# A minibinder against a tyrosine-type recombinase/integrase

The target was a tyrosine-type recombinase/integrase from Alphaproteobacteria, or possibly one domain of it.

Target sequence: MARIPTPERLPVVLSTEEVALLLAHAPNLKYRAVLSIAYGCGLWVSEVAHLKVADIDSARMLIRVEQGKGRKDRYVMLAPDLLDLLRRWWKERRPQDWLFPGLHLIDF

Starting binder: SELARKLRRFFREMSSLLDSGAPPEDVLRVFVDSVEDMQLSNPAIARYLIGLLRRLVREGLPPEQFKRAADWLMLAVIPHAMADIEEEERRRQ

The two are predicted to dock like this:
Amino acid sequence: MARIPTPERLPVVLSTEEVALLLAHAPNLKYRAVLSIAYGCGLWVSEVAHLKVADIDSARMLIRVEQGKGRKDRYVMLAPDLLDLLRRWWKERRPQDWLFPGLHLIDF
Amino acid sequence: SELARKLRRFFREMSSLLDSGAPPEDVLRVFVDSVEDMQLSNPAIARYLIGLLRRLVREGLPPEQFKRAADWLMLAVIPHAMADIEEEERRRQ
């Protein structure tokens, strides 16, 4: 699979210190997980907002990102630290369908 | 709630600008106006995020890099607005 030069290069644009500050000031565990996925996996806001629990594949350490009409899903690597964070979030709320309930409503 | 409507408008307006390739100065103007209008409970973080976007506009990033960074800064705003909405709802009960 050809490598795509993508926004996974956010550290080049924002320093690691800037990102760490924003993560540290996340209002709660839910939104720290949201920001961590977006940064660590290079996801767009709309992609994070529409993630479902079923999109997290801990056996293969992948996250499925649905691409929309007529396009193949893409898969991004799920780092062990990120999985640990997602499991902490899962234990707190037990989301059933949307990984981050409520967040998906921003584009309605 | 009023804040929820402002947040959805922010998301729609910013997304439209970024998808259409609007000039970075227009993106910054809408970002600043929207974030200030929301009157988030943590004004220091709001000012910090505005400062970051202003710096990125000054740096003259390639369009794809700018779009990606602005999208992520949009995401950095959203949690604070959502937390304020959730707090507002809790106080009514």
């Amino acid at each position: 699979m050809a490598r795509i030069p993508t926004p996974e290069r956010l550290p080049v644009v924002l320093s690691t210190e800037e990102v760490a500050l924003l993560l540290a000031h996340a209002p709660n565990l839910k939104y720290r997980a949201v920001l961590s996925i977006a940064y660590g996996c290079g996801l767009w806001v709309s992609e994070v907002a529409h993630l479902k629990v079923a999109d997290i594949d801990s056996a293969r350490m992948l996250i499925r990102v649905e691409q929309g009409k007529g396009r193949k899903d893409r898969y991004v690597m799920l780092a062990p630290d990120l999985l640990d964070l997602l499991r902490r979030w899962w234990k707190e709320r037990r989301p059933q369908d949307w990984l981050f309930p409520g967040l998906h409503l921003i584009d309605f | 709630s009023e804040l929820a409507r402002k947040l959805r408008r922010f998301f729609r307006e910013m997304s439209s600008l970024l998808d259409s390739g609007a000039p970075p100065e227009d993106v910054l103007r809408v970002f600043v106006d929207s974030v200030e209008d929301m009157q988030l409970s943590n004004p220091a973080i709001a000012r910090y995020l505005i400062g970051l976007l202003r710096r990125l506009v000054r740096e003259g990033l390639p369009p794809e890099q700018f779009k990606r960074a602005a999208d992520w800064l949009m995401l950095a705003v959203i949690p604070h607005a959502m937390a304020d909405i959730e707090e507002e709802e809790r106080r009514r009960q």

All structures and binding effects described here came from computational prediction, and none was measured.

## Around target W44 and I106

The first step was F11→N/R68→K/L73→A. The binder's F11 lay against target V45, I106 and D107, while its R68 touched target W44 and hydrogen-bonded to the backbone of target G42. L73 had no steady partner. When these swaps were made, the binder was predicted to bind about equally well, so the starting design remained the incumbent, the best so far and the base for the next step. K68 only grazed target W44, but N11 hydrogen-bonded to target D107 and the I106 backbone, perhaps offsetting the lost packing.

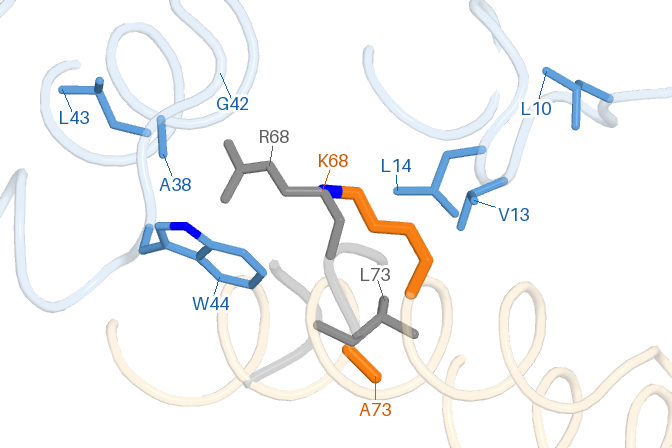
R68→K/L73→A near target G42, L43 and W44, with old side chains gray, new ones orange and target residues blue. Each close-up shows one of several predicted models, with close polar atoms joined by dashes; the description keeps to bonds found in a majority of the models.

Step 2 was R8→H/D71→Y. R8 rested on target I106, and D71 touched target W44 and V45, hydrogen-bonding to the latter's backbone. With both swaps installed, the design proved roughly equivalent in prediction and was not retained. H8 barely reached target I106, Y71 kept only target W44, and the binder's F11 traded target I106 and D107 for F108. New packing, including binder M82 on target I106, may have compensated.

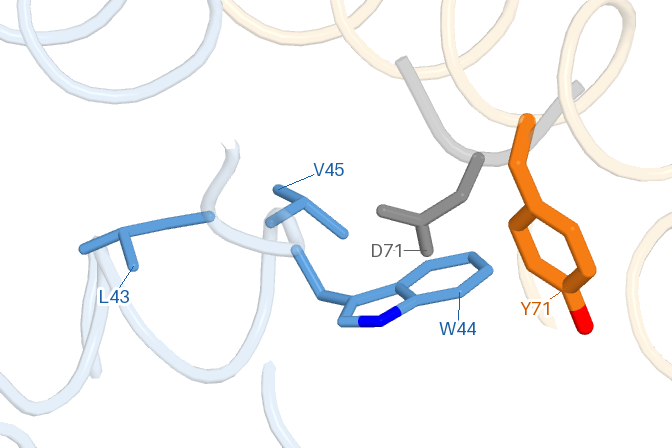
D71→Y beside target L43, W44 and V45.

## The patches at target Y31 and V13

Step 3, Y48→T/P79→F, replaced a tyrosine lying on target L21 and L22 and a proline set against target P27, Y31 and L35. Where these swaps were made, predicted affinity fell sharply. T48 reached only target L21, F79 met target Y31, V34 and L103, and the binder's L75 lost target L35. The phenyl ring may have been too bulky, or threonine too short.

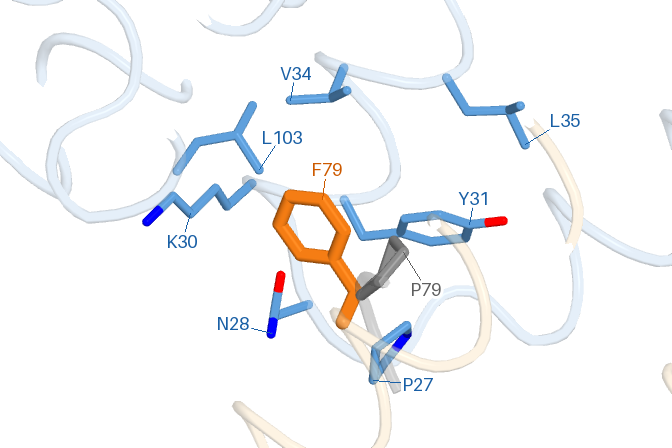
P79→F among target P27, Y31, V34, L35 and L103.

In step 4, L56→I/M82→L, the outgoing residues touched target V13 and Y31, respectively. Once these swaps were made, the binder was expected to bind far worse. Both contacts survived and L82 added target L103, although the binder's F11 lost target V45. The contacts did not explain so large a loss from such conservative swaps.

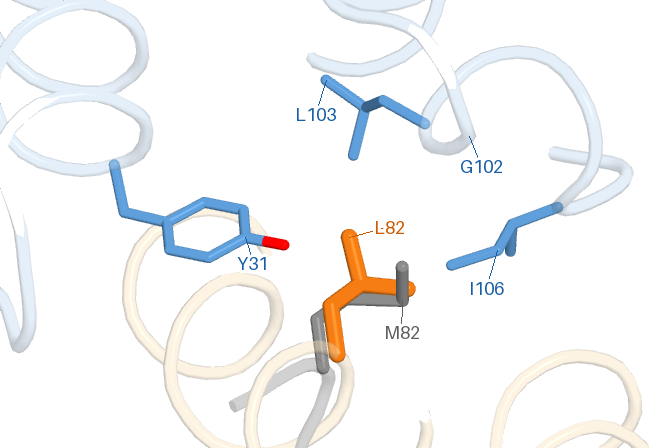
M82→L near target Y31, G102, L103 and I106.

Step 5 was R12→Y/L61→N. R12 only brushed target F108, while L61, in a binder loop, leaned on target V13. With this pair installed, the design was modelled as a far inferior binder. No reliable bound arrangement emerged, so there were no new contacts to interpret and neither swap could be singled out.

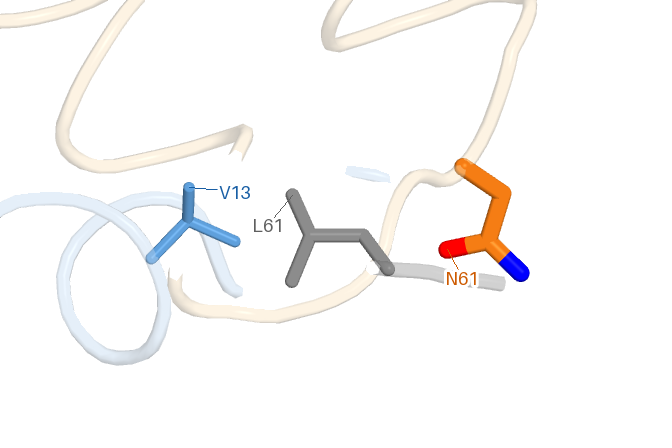
L61→N beside target V13, with the variant laid onto the incumbent's pose.

## Along the target helix from E18 to H25

Step 6, I45→M/R55→V, altered the binder's third helix, where I45 touched target H25 and R55 formed a salt bridge with target E18. Where these swaps were made, computed affinity climbed, and the variant became the incumbent. M45 stayed on target H25, and V55 had no steady partner. Target V13 gained binder A69 and lost binder L56. The salt bridge appeared dispensable, as solvent-exposed ones often are, but the contacts gave no clear reason for the gain.

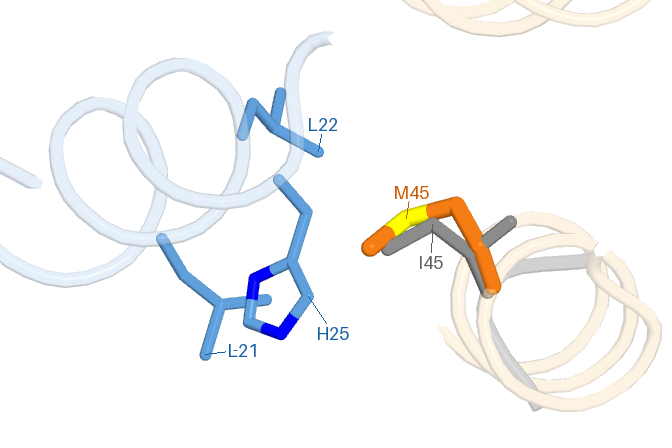
I45→M near target L21, L22 and H25.

## The surface around target L35 and A38

Step 7 was F11→V/R68→E/L75→E. F11 covered target V45, I106 and D107. R68 touched target V13 and W44 and bonded to the target backbone at G42 and L43, while L75, on the binder's fourth helix, sat among target L35, A38 and V45. Given these swaps, the binder was predicted to bind far worse. V11 merely grazed target F108, E68 shifted to target P11, and E75 left target L35 and A38, lying against target W44 and V45 with a bond to the latter's backbone. A charge in leucine's nonpolar site was a plausible cost, though the other swaps may have contributed.

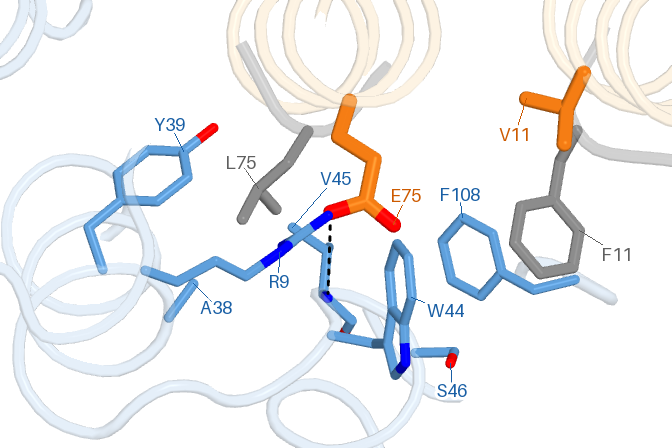
L75→E/F11→V with target A38, W44, V45 and F108.

Step 8 combined Y48→L/D71→N/W72→F. Y48 touched target L21 and L22, and D71 held target W44 and V45. W72 lay against target L14, Y39 and G42, with backbone hydrogen bonds involving target Y39 and L43. With these installed, the design proved far inferior in prediction. L48 kept only target L21, yet N71 still bonded to the target backbone and F72 met target L10, L14, L22, A38 and Y39. Losing the indole's hydrogen-bond donor, aspartate's charge or tyrosine's reach could each have mattered.

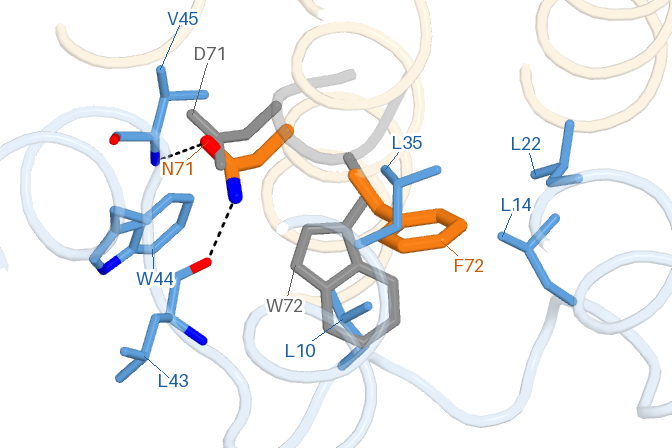
W72→F/D71→N among target L10, L14, L22, L43, W44 and V45.

Step 9, A69→F/W72→E, replaced an alanine touching target V13 and the same tryptophan on target L14, Y39 and G42. Where these swaps were made, modelled affinity dropped steeply. The binder could no longer be placed with confidence. Probably a carboxylate suited the tryptophan's largely nonpolar site poorly, although crowding by F69 was also possible.

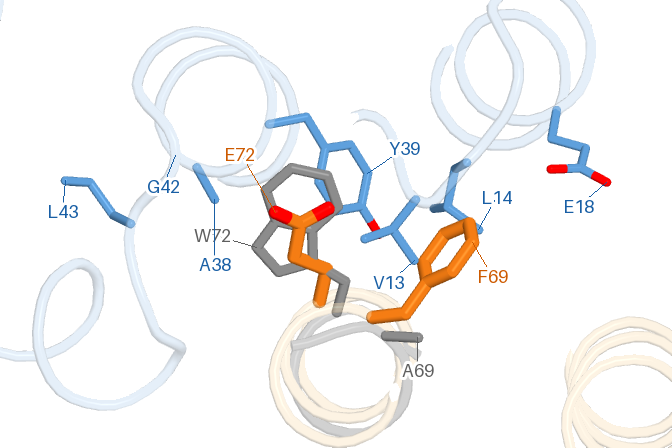
W72→E/A69→F near target V13, L14, Y39 and G42, with the variant laid onto the incumbent's pose.

Step 10 was M45→I/L49→T/P79→V, whose first swap restored the starting residue. M45 touched target H25, L49 skimmed target L22, and P79 met target P27, Y31 and L35. When these swaps were made, the binder was predicted to bind far better, and it became the incumbent, still carrying V55. I45 and T49 kept their predecessors' contacts, while V79 settled against target Y31, V34 and L35. The binder's L56 and L61 regained target V13. Valine may have fitted where phenylalanine had been too large, while supplying the helical backbone NH that proline lacks, but its contribution was not isolated.

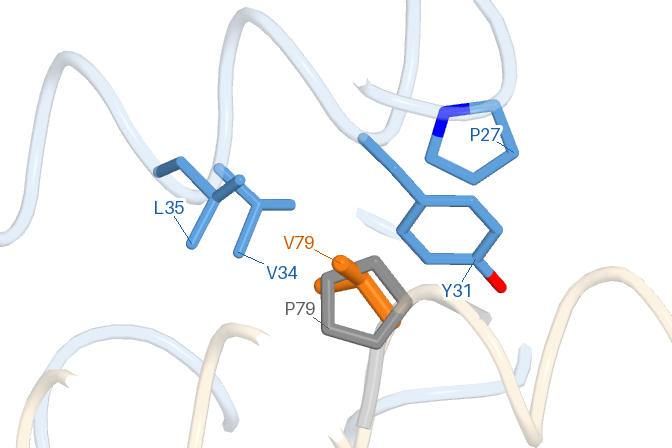
P79→V against target P27, Y31, V34 and L35.

## The flanks at target W44, I106 and P27

In step 11, L7→V/E64→V/R68→P, L7 had rested on target I106 and E64 had brushed target W44. R68 had touched target L10 and W44 and bonded to the target's G42 backbone. With these installed, the design was computed to be about equivalent, and the incumbent stayed. Neither valine made much contact, while P68 lay against target R9 and W44. The arginine's hydrogen bond seemed expendable, and binder R8 may have covered for L7 by returning to target I106.

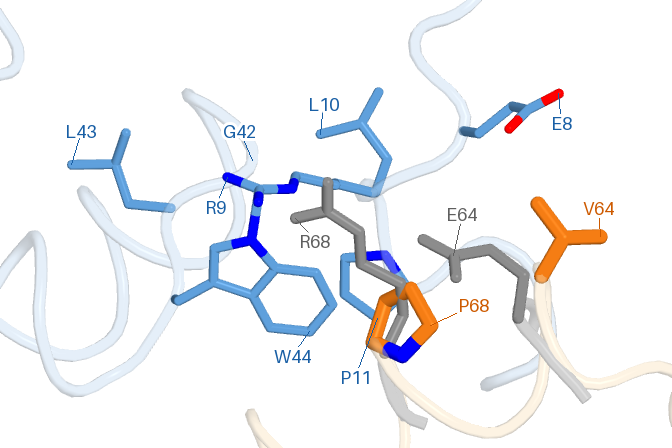
R68→P/E64→V near target R9, L10, G42 and W44.

Step 12 was F11→S/L52→Q/A83→L. F11 lay on target V45, I106 and D107, L52 on target E18, and A83 on target P27 and Y31. Where these swaps were made, predicted affinity fell a long way. S11 bonded to the backbone of target D107 and Q52 to target E18, while L83 met target A26, N28 and Y31. The new polar contacts apparently did not repay disturbed packing, such as that lost between binder L75 and target V48.

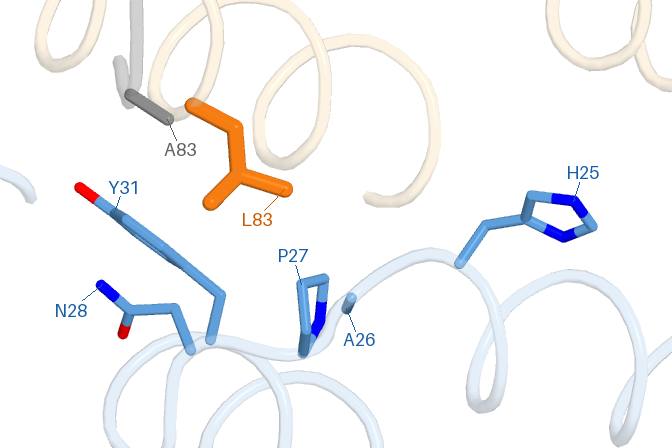
A83→L beside target A26, P27, N28 and Y31.

Step 13 introduced E64→A/D71→F/A83→V. E64 barely reached target W44, D71 held target W44 and the V45 backbone, and A83 touched target P27 and Y31. After these swaps, the binder was expected to bind far worse. A64 had no steady partner and V83 kept alanine's contacts, but F71 retained only target W44, and binder F11 left target I106 and D107. The lost backbone bond was a suspect, although tyrosine at 71 had been tolerated in an earlier background.

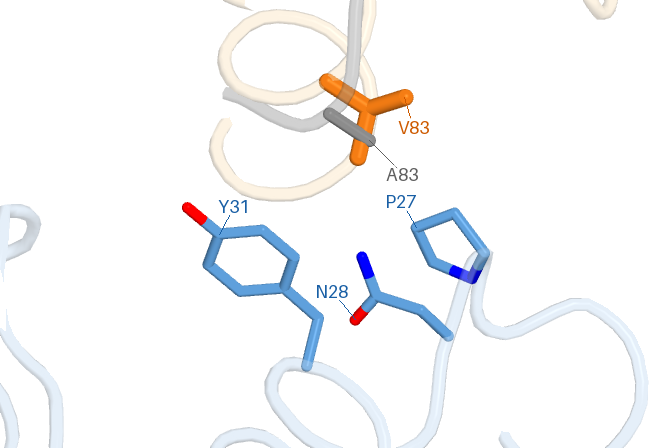
A83→V near target P27, N28 and Y31.

Step 14, L61→K/A83→V, changed the loop leucine on target V13 and, again, the alanine on target P27 and Y31. With this pair installed, the design proved about equivalent in prediction and was set aside. Both residues kept those partners, and binder W72 added target L23. Valine at 83 therefore looked acceptable, pointing to the other swaps, most plausibly D71→F, for the preceding loss.

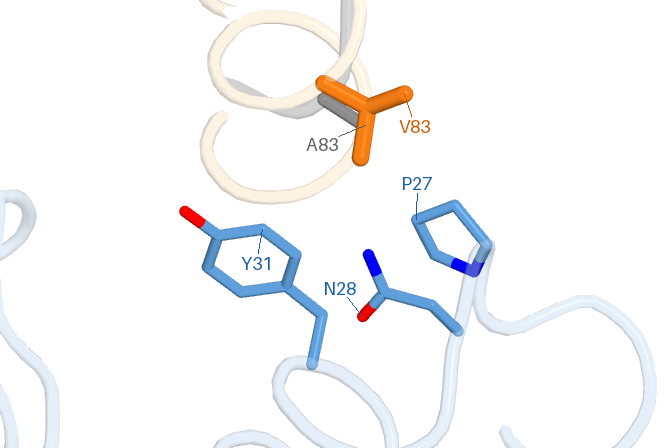
A83→V with target P27, N28 and Y31.

## From target V13 across to V45

Step 15, L52→A/L56→V, shortened one leucine touching target E18 and another touching target V13 and L14. Where these swaps were made, computed affinity was roughly preserved, leaving the incumbent in place. A52 barely reached the target, and V56 kept only target V13. New contacts, including binder T49 on target L22 and binder L73 on target L14, may have made up the difference.

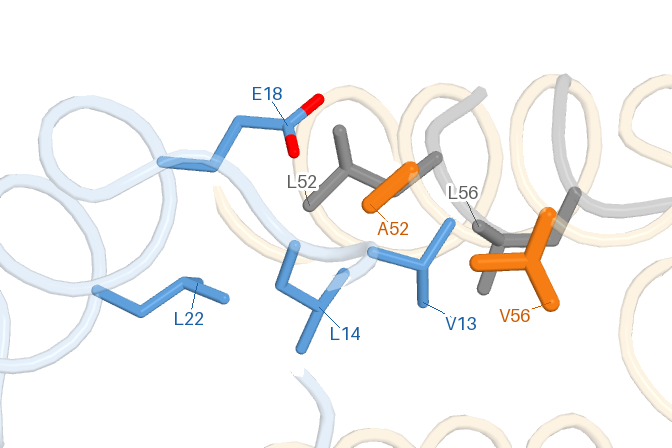
L52→A/L56→V near target V13, L14, E18 and L22.

Step 16 was L61→Q/E64→R/L75→K. L61 touched target V13, E64 grazed target W44, and L75 nestled among target V34, L35, V45 and V48. Once these swaps were made, the binder was predicted to bind far worse. Q61 and R64 made little or no contact. K75 moved toward target A38, W44 and V45 and bonded to the target's L43 backbone. As with glutamate earlier, the charged residue had left target L35, suggesting that this site disfavored charge of either sign.

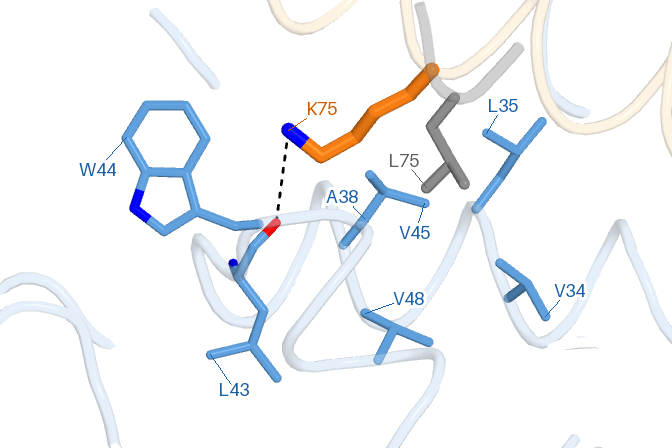
L75→K among target V34, L35, A38, L43, V45 and V48.

Step 17 combined L7→D/D71→Q/I78→L. L7 touched target I106, D71 held target W44 and the V45 backbone, and I78 spanned target V45 and I106. With these installed, the design was modelled as an inferior binder. D7 had no steady partner, Q71 kept only target W44, and both L78 and the binder's F11 left target I106 for F108. Uncovering that isoleucine and losing the backbone bond were both plausible costs.

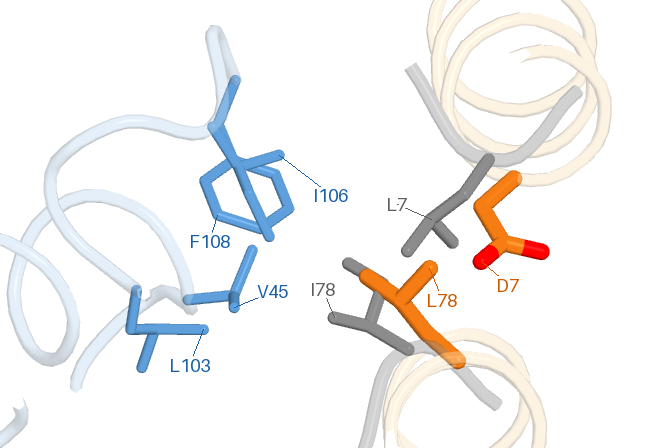
I78→L/L7→D near target V45, L103, I106 and F108.

In step 18, R8→K/K67→R/D71→L, R8 had skimmed target L105, I106 and F108. K67 and D71 had both touched target W44, with D71 also bonding to the target's V45 backbone. Where these swaps were made, predicted affinity slipped. K8 met target I106, R67 had no steady partner, and L71 kept only target W44. Binder F11 left target I106 and D107, as it had with tyrosine, phenylalanine and glutamine at 71. The aspartate's bond probably helped align this side of the interface, though the cost of losing it varied.

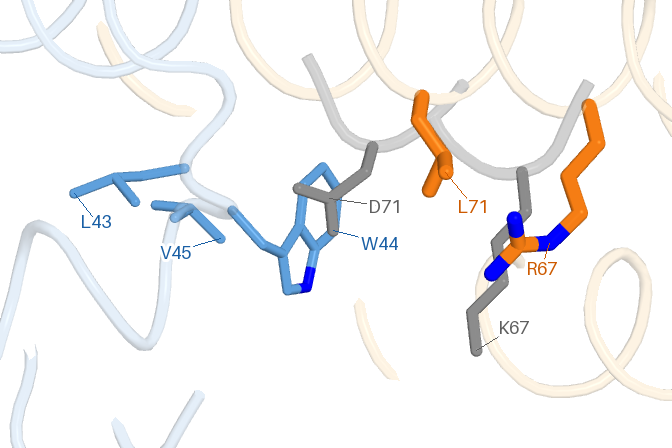
D71→L/K67→R beside target L43, W44 and V45.

Step 19 was L56→P/L61→Q. Both leucines touched target V13, and L56 also reached target L14. When these swaps were made, the binder was expected to bind about equally well, and the incumbent stood. P56 had no steady contact and Q61 only brushed target P11 and V12, but binder R68 and W72 took up target V13, perhaps compensating. This tolerance cast suspicion on M82→L and R12→Y in steps 4 and 5, although the background and the replacements at 56 and 61 differed.

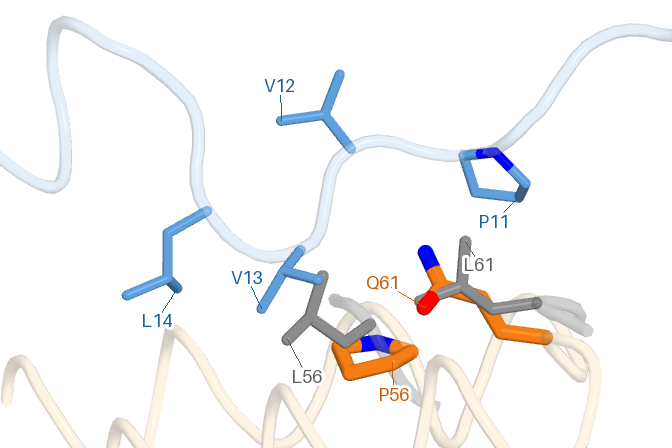
L61→Q/L56→P near target P11, V12, V13 and L14.

## The whole interface

The best design overall came from step 10. It differed from the start by L49→T/R55→V/P79→V, had a confidently modelled interface, and was predicted to bind far better.

Final binder: SELARKLRRFFREMSSLLDSGAPPEDVLRVFVDSVEDMQLSNPAIARYTIGLLRVLVREGLPPEQFKRAADWLMLAVIVHAMADIEEEERRRQ

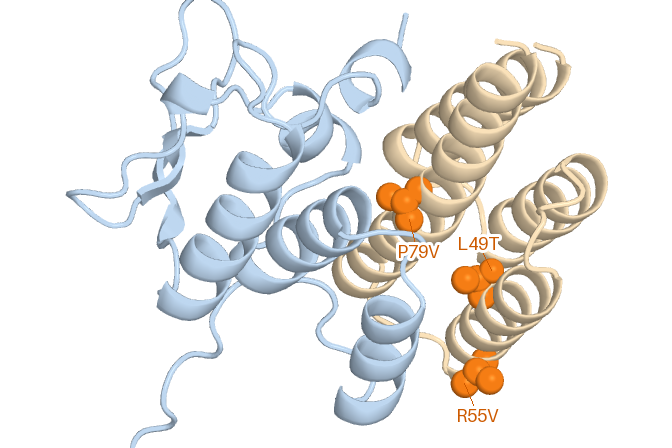
The final complex, with the target pale blue, the binder pale orange and the side chains that differ from the start as orange spheres.

The predictions favored a binder whose fourth helix laid nonpolar side chains across the target surface around L35. Because swaps always came in groups, each preference remained an inference. The favored core had tryptophan at 72, spreading from target L14 to Y39 and bonding to the target's L35 backbone, leucine at 75, and a compact valine at 79 against target Y31, V34 and L35. Beside it, the predictions favored a short hydrogen-bond acceptor, aspartate, at 71 for the backbone of target V45.

Around that core, binder L7, F11 and I78 covered target I106, binder M82 lay on target Y31, and binder Y48 lay on target L21 and L22. Keeping these was the safer course, although valine at 7 and asparagine at 11 were tolerated. Binder positions 52, 56, 61, 64, 68 and 83 accepted some substitutions, and position 55 needed no salt bridge.

The predictions disfavored designs with a charge at 72 or 75, a smaller ring at 72 or a bulky ring at 79, as well as most that replaced D71. New hydrogen bonds at the edge offered no dependable substitute for well-fitted nonpolar packing.